Student: The target is a mannosyl-glycoprotein endo-beta-N-acetylglucosamidase-like domain-containing protein from Bacillales.

Target sequence: MNLELTNPSILGPTRLSPEQMNLFVQSVNPHAIELATHYVAFGQYYGIRGDIAFAQALLETNYFRFTGIVQPEQNNYAGIGATGPGNPGAFFQTAEEGVLAHLQHLFAYAATEHLPSDYPLVDPRFHLVQRGSAPTWTALNGKWAVPGTTYGQTILNLYDRISKA

Starting nanobody, numbered sequentially along the chain: EVQLVESGGGVVQPGGSLRLSCAASGFAVSRNAMYWYRQAAGIERELIASIYTSGLTYYVDSVKGRFTISRDNSENTMYLQMNSLRAEDTGLYYCAAYVILDWYRPEKYWGQGTLVTVSS

This is the structural model for those sequences.
């Protein structure tokens, strides 16, 4: 169980079920919003590991407790645009749009293909990303999180715990 | 109603080729991620290939370079071209899709499976 020796791609099939992912977060936060179905659906649509993206959301929001600068009403599960006190980041009208934005932002980092267009582009920072610049989760270090020297590793460790629950 | 129907399985010698088809109805193959799984006797189903709406594909290492997933949007059909077949490729092959009929409520659908036997 040493995920530091593996560095999975951001692109790839989602492997965990929504039930498994929701049960894990509910064991830590019984009031957690149930978003696992959306992460699986949009992950499969974009070809992104939606299960690992869910782990990233848990890290970013402290298991959907929102104890940092991003507030729950923003529906921002990825910290998009959040840079400090007084700048809590992007607002999305619905939880579904927030999950969609998260996966779109990951697609920008992980892929150079055109974004599939069956859903609207809702990530306000999509075009600010150098396309394909982070093909793996650990390549997000220093890009998604600054300084973030262990950011991707922390995501993968959390994912490993979800996969074993 | 969503249906997936596999065909093209059969008996083939090692080194041979087969092409599997998965005819879809009730949704567009061009707008949904689609998958091939295989199940050998006594083993759980294993994902072996995926094709996504972007055109991106995924293959498990054991089939990479030998199998090609594709789709024909005009026939609403997904294919798996299997070359250089080995005895360990023997199994029941399933197509699957996550179909989003309600905007945010995907359901996973399975075909019935088609049997591939690689033996001399």
């Amino acid at each position: 169980m040493n995920l530091e020796l593996t560095n999975p791609s951001i692109l790839g099939p989602t492997r965990l079920s929504p039930e498994q992912m929701n049960l894990f977060v509910q064991s830590v936060n019984p009031h957690a919003i149930e978003l696992a179905t959306h992460y699986v659906a949009f992950g499969q649509y974009y070809g992104i590991r939606g299960d690992i993206a869910f782990a990233q959301a848990l890290l970013e929001t402290n298991y959907f407790r929102f104890t940092g600068i991003v507030q729950p009403e923003q529906n921002n599960y990825a910290g998009i645009g959040a840079t400090g006190p007084g700048n809590p980041g992007a607002f999305f009208q619905t939880a579904e749009e927030g999950v969609l934005a998260h996966l779109q932002h990951l697609f920008a980092y992980a892929a150079t293909e055109h974004l599939p267009s069956d859903y609207p582009l809702v990530d306000p920072r999509f075009h600010l990303v150098q396309r394909g610049s982070a093909p793996t989760w650990t390549a997000l270090n220093g890009k998604w999180a600054v300084p973030g020297t262990t950011y991707g590793q922390t995501i993968l460790n959390l994912y490993d715990r979800i996969s074993k629950a | 109603e969503v249906q997936l129907v596999e065909s093209g399985g059969g008996v083939v010698q090692p080194g041979g080729s087969l092409r599997l088809s998965c005819a879809a109805s009730g949704f567009a193959v061009s707008r949904n991620a689609m998958y091939w799984y295989r199940q050998a006797a006594g083993i759980e189903r294993e994902l072996i290939a995926s094709i996504y709406t972007s055109g991106l594909t995924y293959y498990v290492d054991s089939v990479k370079g030998r199998f090609t997933i594709s789709r024909d949007n005009s026939e609403n059909t997904m294919y798996l071209q299997m070359n250089s077949l080995r005895a360990e490729d023997t199994g029941l092959y399933y197509c699957a899709a996550y179909v989003i009929l309600d905007w945010y409520r995907p359901e996973k659908y399975w075909g019935q499976g088609t049997l591939v036997t690689v033996s001399s």

Every structure and binding outcome here comes from computation rather than experiment.

How does the binder edit L56I fare?

Tutor: L56, in CDR2, rests against the target's L11, F107 and E113. With isoleucine there, predicted affinity is about the same, so the starting design stays as the reference. I56 meets the same residues, and the binder's I100 gains a contact with target Y119. The site seems to accept either aliphatic shape.

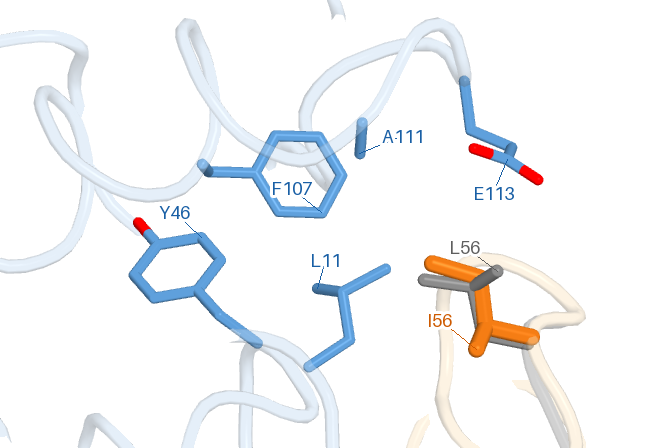
L56I is shown near target L11, F107 and E113, with the old side chain gray, the new one orange and target residues blue. These views use one predicted model apiece and draw its polar contacts as dashes; the description keeps to bonds found in a majority of the models.

Student: What about Y35Q/Y52D?

Tutor: Y35 in CDR1 hydrogen-bonds to target Q44, while Y52 in CDR2 lies against target Q44 and G47. This variant is predicted to bind far more weakly and cannot be placed reliably on the target. Removing both rings around Q44 may be the cause, though their effects cannot be separated.

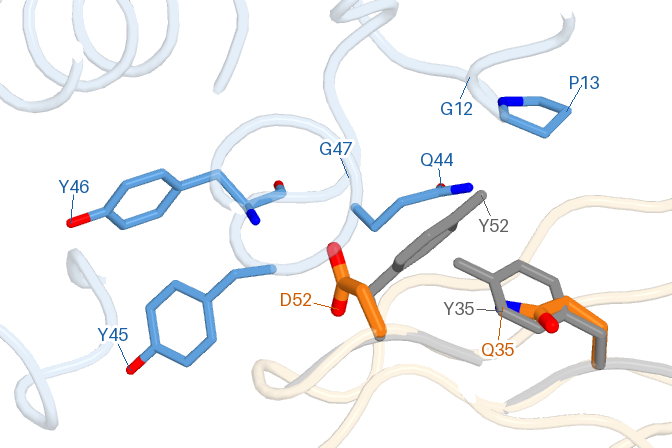
Y35Q/Y52D is overlaid on the reference pose, near target Q44, Y45 and G47.

Student: And S50L/Y104T?

Tutor: S50 in CDR2 only grazes target P13, and Y104 in CDR3 sits against target H38 and E96. Predicted affinity is much lower, with no dependable binding geometry. Leucine might crowd a tight spot, threonine might be too short to replace the ring, or both.

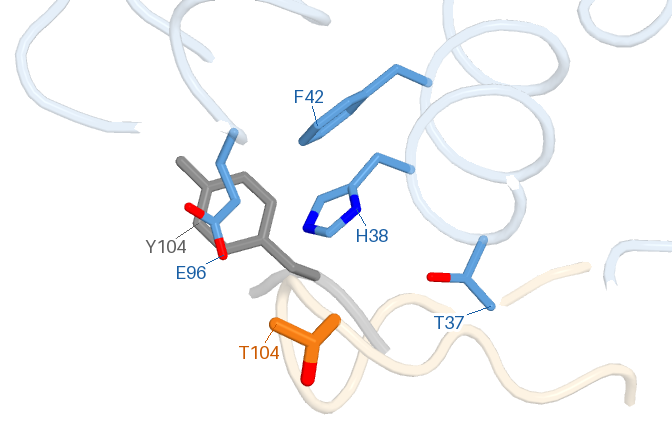
Y104T is shown with target H38, F42 and E96.

Student: What happens with Y98N/W103H?

Tutor: Both are in CDR3, where Y98 contacts target V40 and Q44, and W103 contacts target F42 and Y119. The pair is predicted to bind much more weakly. Its placement is uncertain, but smaller, more polar side chains would plausibly cover these surfaces less well. Either edit could be responsible.

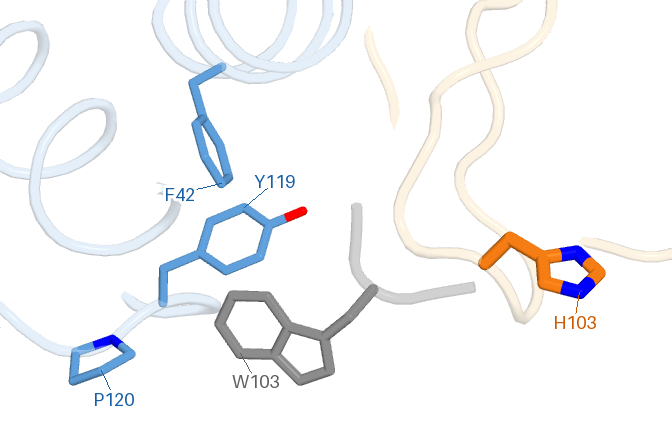
W103H is overlaid on the reference pose beside target F42, Y119 and P120.

Student: What does T53V do?

Tutor: T53 in CDR2 hydrogen-bonds to the backbone of target Y45 and nestles against Y45 and P116. Predicted affinity is much higher, and this variant becomes the reference. V53 touches both residues without the hydrogen bond. Valine has a methyl where threonine has a hydroxyl, so a nonpolar group probably suits these two rings better than a polar one that must shed water.

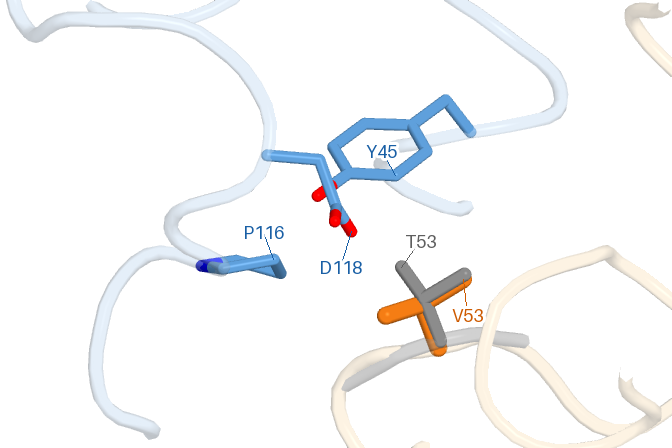
T53V is shown with target Y45, P116 and D118.

Student: With V53 in place, how does L56K compare?

Tutor: L56 still lies against target L11, F107 and E113. Lysine leaves predicted affinity far lower, and no trustworthy pose emerges. Although E113 offers an opposite charge, burying lysine beside L11 and F107 is likely costly.

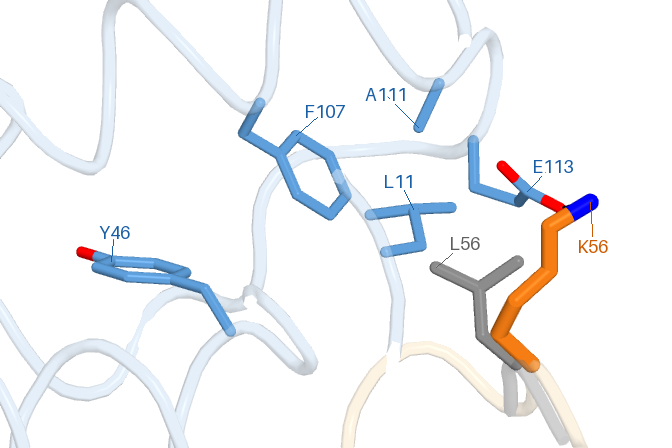
L56K is shown among target L11, F107 and E113.

Student: And S54A/L56I?

Tutor: S54 in CDR2 touches target F107 and P116, next to the patch under the binder's L56. This variant is predicted to bind more tightly, so both edits join V53 in the reference. A54 and I56 keep their predecessors' partners. Since L56I alone is neutral in the starting design, alanine is the likelier contributor, perhaps by removing a hydroxyl from nonpolar surroundings, but no variant tests it alone.

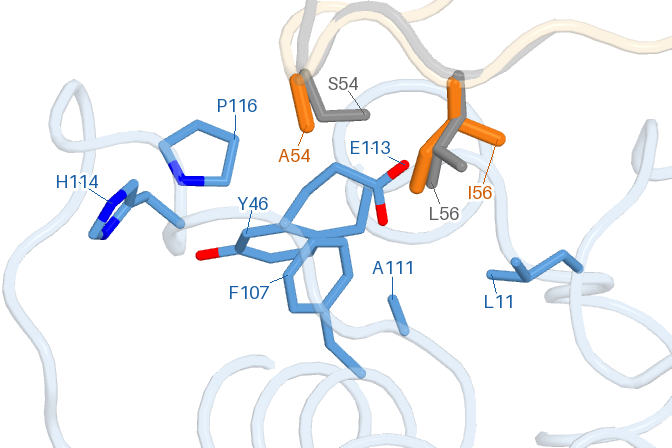
S54A/L56I is shown with target L11, F107, E113 and P116.

Student: What about Y52I?

Tutor: The binder's Y52 lies against target Q44 and G47. The isoleucine variant is predicted to bind far more weakly, and its position on the target is unresolved. This single edit suggests that a flat ring covers that stretch in a way a short, branched chain cannot.

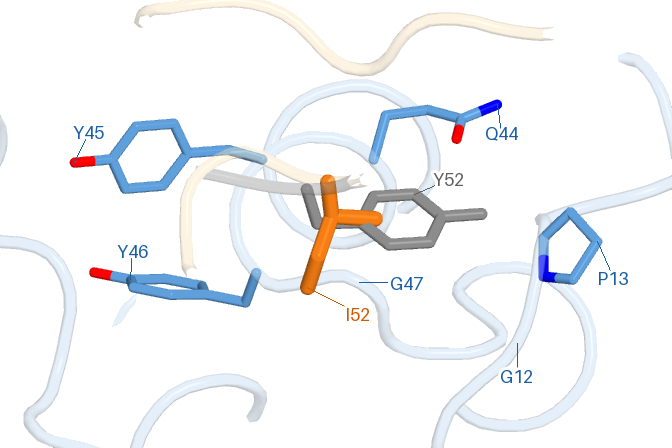
Y52I is shown near target Q44, Y45 and G47.

Student: How does I56Y turn out?

Tutor: I56 occupies the patch formed by target L11, F107 and E113. With tyrosine, predicted affinity is much lower. Y56 keeps L11, reaches target G47 and hydrogen-bonds to the backbone of target Y46 and G47, but leaves F107 and E113. The binder's A33 and Y52 also lose contact with target Q44. The larger side chain seems to disturb more packing than its hydrogen bonds repay.

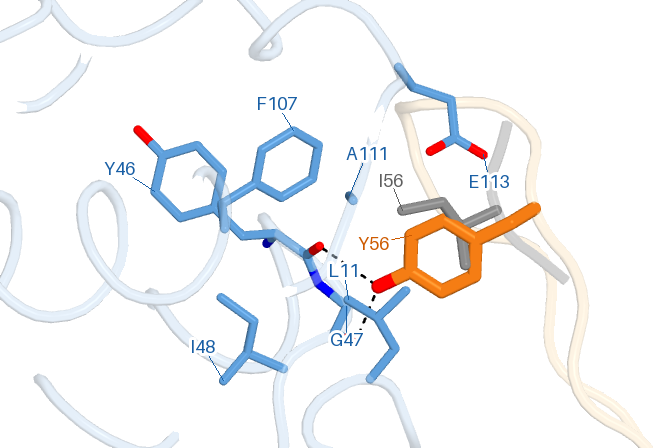
I56Y is shown with target L11, Y46, G47 and F107.

Student: What is the effect of P106T?

Tutor: In the reference, P106 of CDR3 leans on target A41. The variant is predicted to bind more tightly, and T106 is carried forward. It still touches A41, while binder I100 gains target Y45, binder W103 gains target P120, and binder A33 loses its packing against target Q44. Replacing the rigid proline may let CDR3 settle more closely onto the target.

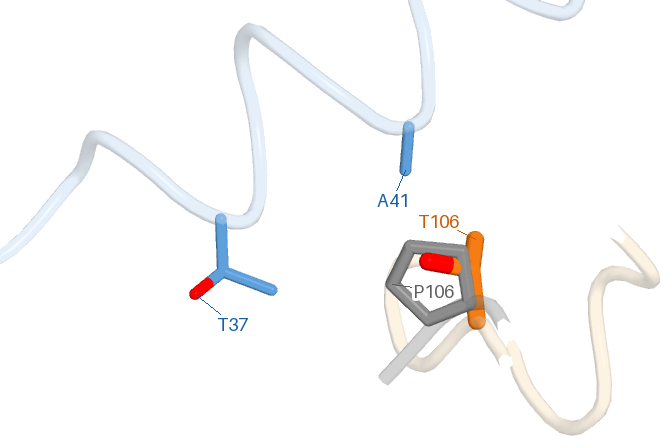
P106T is shown beside target T37 and A41.

Student: And R31M?

Tutor: R31 in CDR1 lies against target D118 and forms a salt bridge with it. Predicted affinity is far lower with methionine, which finds no lasting contact on the target. A long side chain apparently is not enough here without the positive charge.

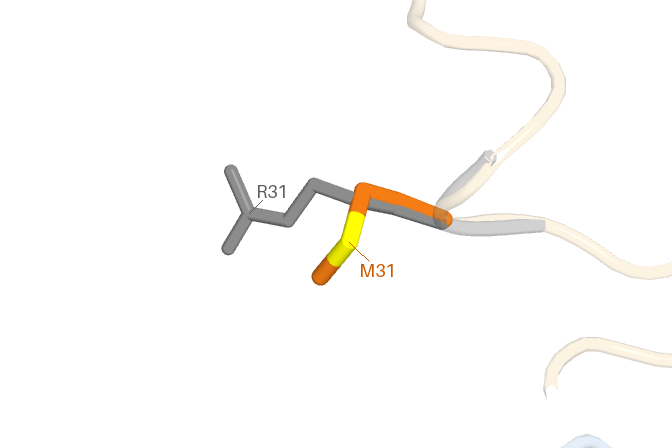
R31M is shown with the reference binder laid onto the variant's pose and no target residue close enough to draw.

Student: How about Y52L/V53W?

Tutor: Y52 covers target Q44 and G47, and V53 meets target Y45 and P116. Together, the edits give much lower predicted affinity and no credible bound arrangement. Losing the ring at 52 may hurt, as Y52I suggests, and tryptophan may overfill the valine's space, but their shares are unknown.

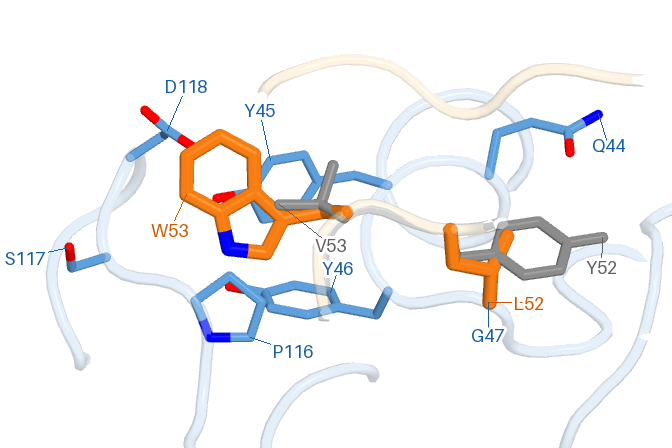
Y52L/V53W is overlaid on the reference pose near target Q44, Y45, G47 and P116.

Student: What does A33Q do?

Tutor: A33 in CDR1 now just brushes target Q44. With glutamine, the nanobody is predicted to bind far more weakly. There is no reliable pose to explain why, but the position may have room only for a small side chain.

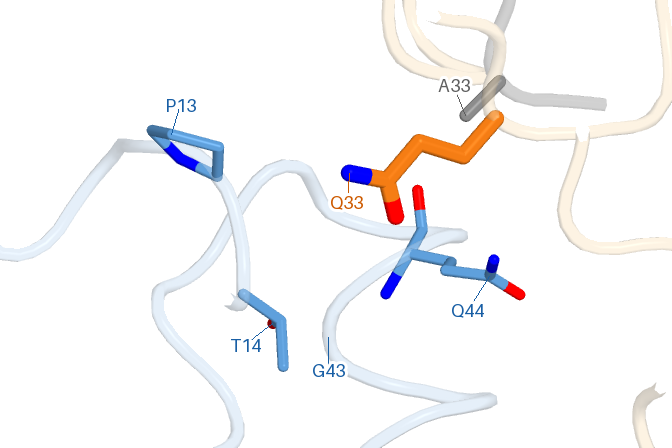
A33Q is shown with target P13, G43 and Q44.

Student: And Y35T/Y98R?

Tutor: Both tyrosines engage target Q44, Y35 through a hydrogen bond and Y98 through packing. Predicted affinity is much lower, and the binding geometry is unclear. Threonine may fall short of Q44 and arginine may replace a ring poorly, though neither edit is isolated.

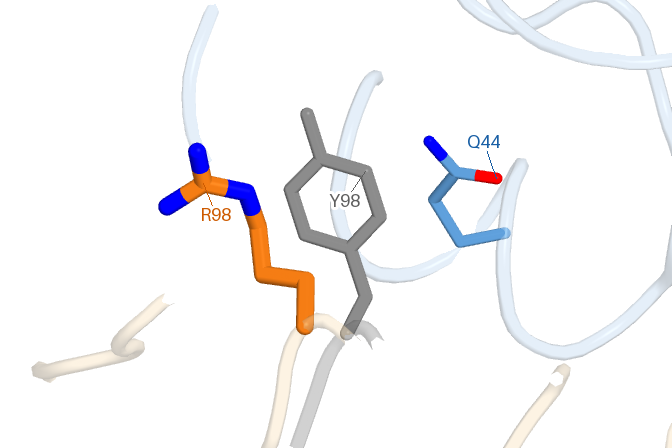
Y98R is overlaid on the reference pose beside target Q44.

Student: How does I56F compare?

Tutor: I56 sits against target L11, F107 and E113. The phenylalanine variant is predicted to bind more weakly, so the reference stands. F56 keeps those partners and adds target A111, but binder Y52 loses target Q44. The same loss accompanies I56Y, suggesting that a ring at 56 shifts the neighbouring part of CDR2.

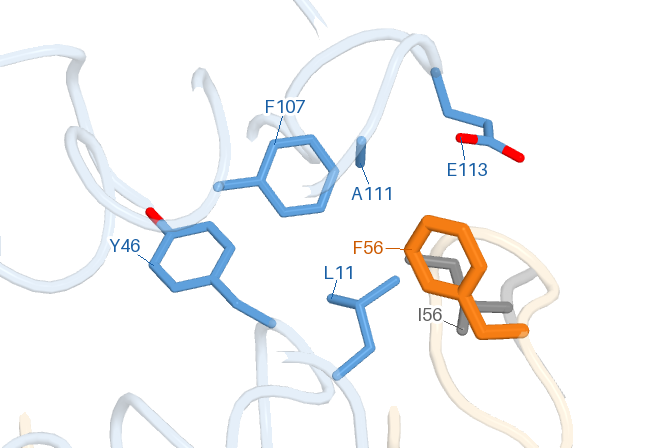
I56F is shown with target L11, F107, A111 and E113.

Student: Which design ranks best overall?

Tutor: The one carrying T53V/S54A/L56I/P106T, which is predicted to bind far more tightly than the start and has a confidently modelled interface.

Its sequence: EVQLVESGGGVVQPGGSLRLSCAASGFAVSRNAMYWYRQAAGIERELIASIYVAGITYYVDSVKGRFTISRDNSENTMYLQMNSLRAEDTGLYYCAAYVILDWYRTEKYWGQGTLVTVSS

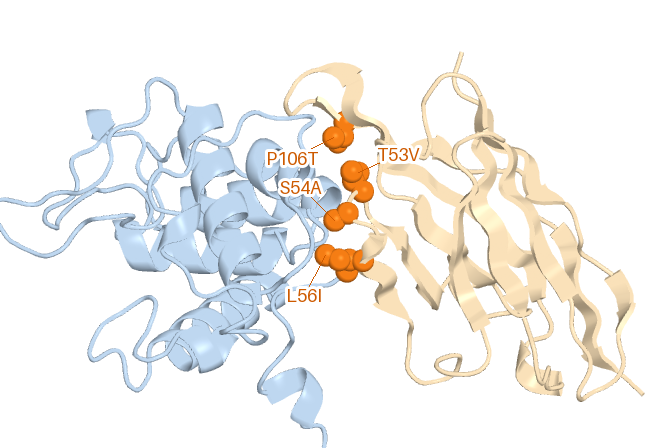
The whole final complex is shown with the target pale blue, the binder pale orange and the side chains of T53V/S54A/L56I/P106T as orange spheres.

Student: What does this target want from a binder?

Tutor: The predictions favor compact, nonpolar side chains in CDR2: valine at 53 against target Y45 and P116, probably alanine at 54 against target F107 and P116, and isoleucine or leucine at 56 against target L11 and F107. They also favor tyrosine at 52 over target Q44 and G47, arginine at 31 opposite target D118, and threonine over proline at 106.

The binder's Y35 and Y98 at target Q44, W103 at target Y119, and Y104 at target H38 and E96 look worth keeping too, though that evidence comes only from paired edits. The predictions argue against lysine or an aromatic ring at 56, an aliphatic replacement at 52, losing the charge at 31, and enlarging the alanine at 33 to glutamine.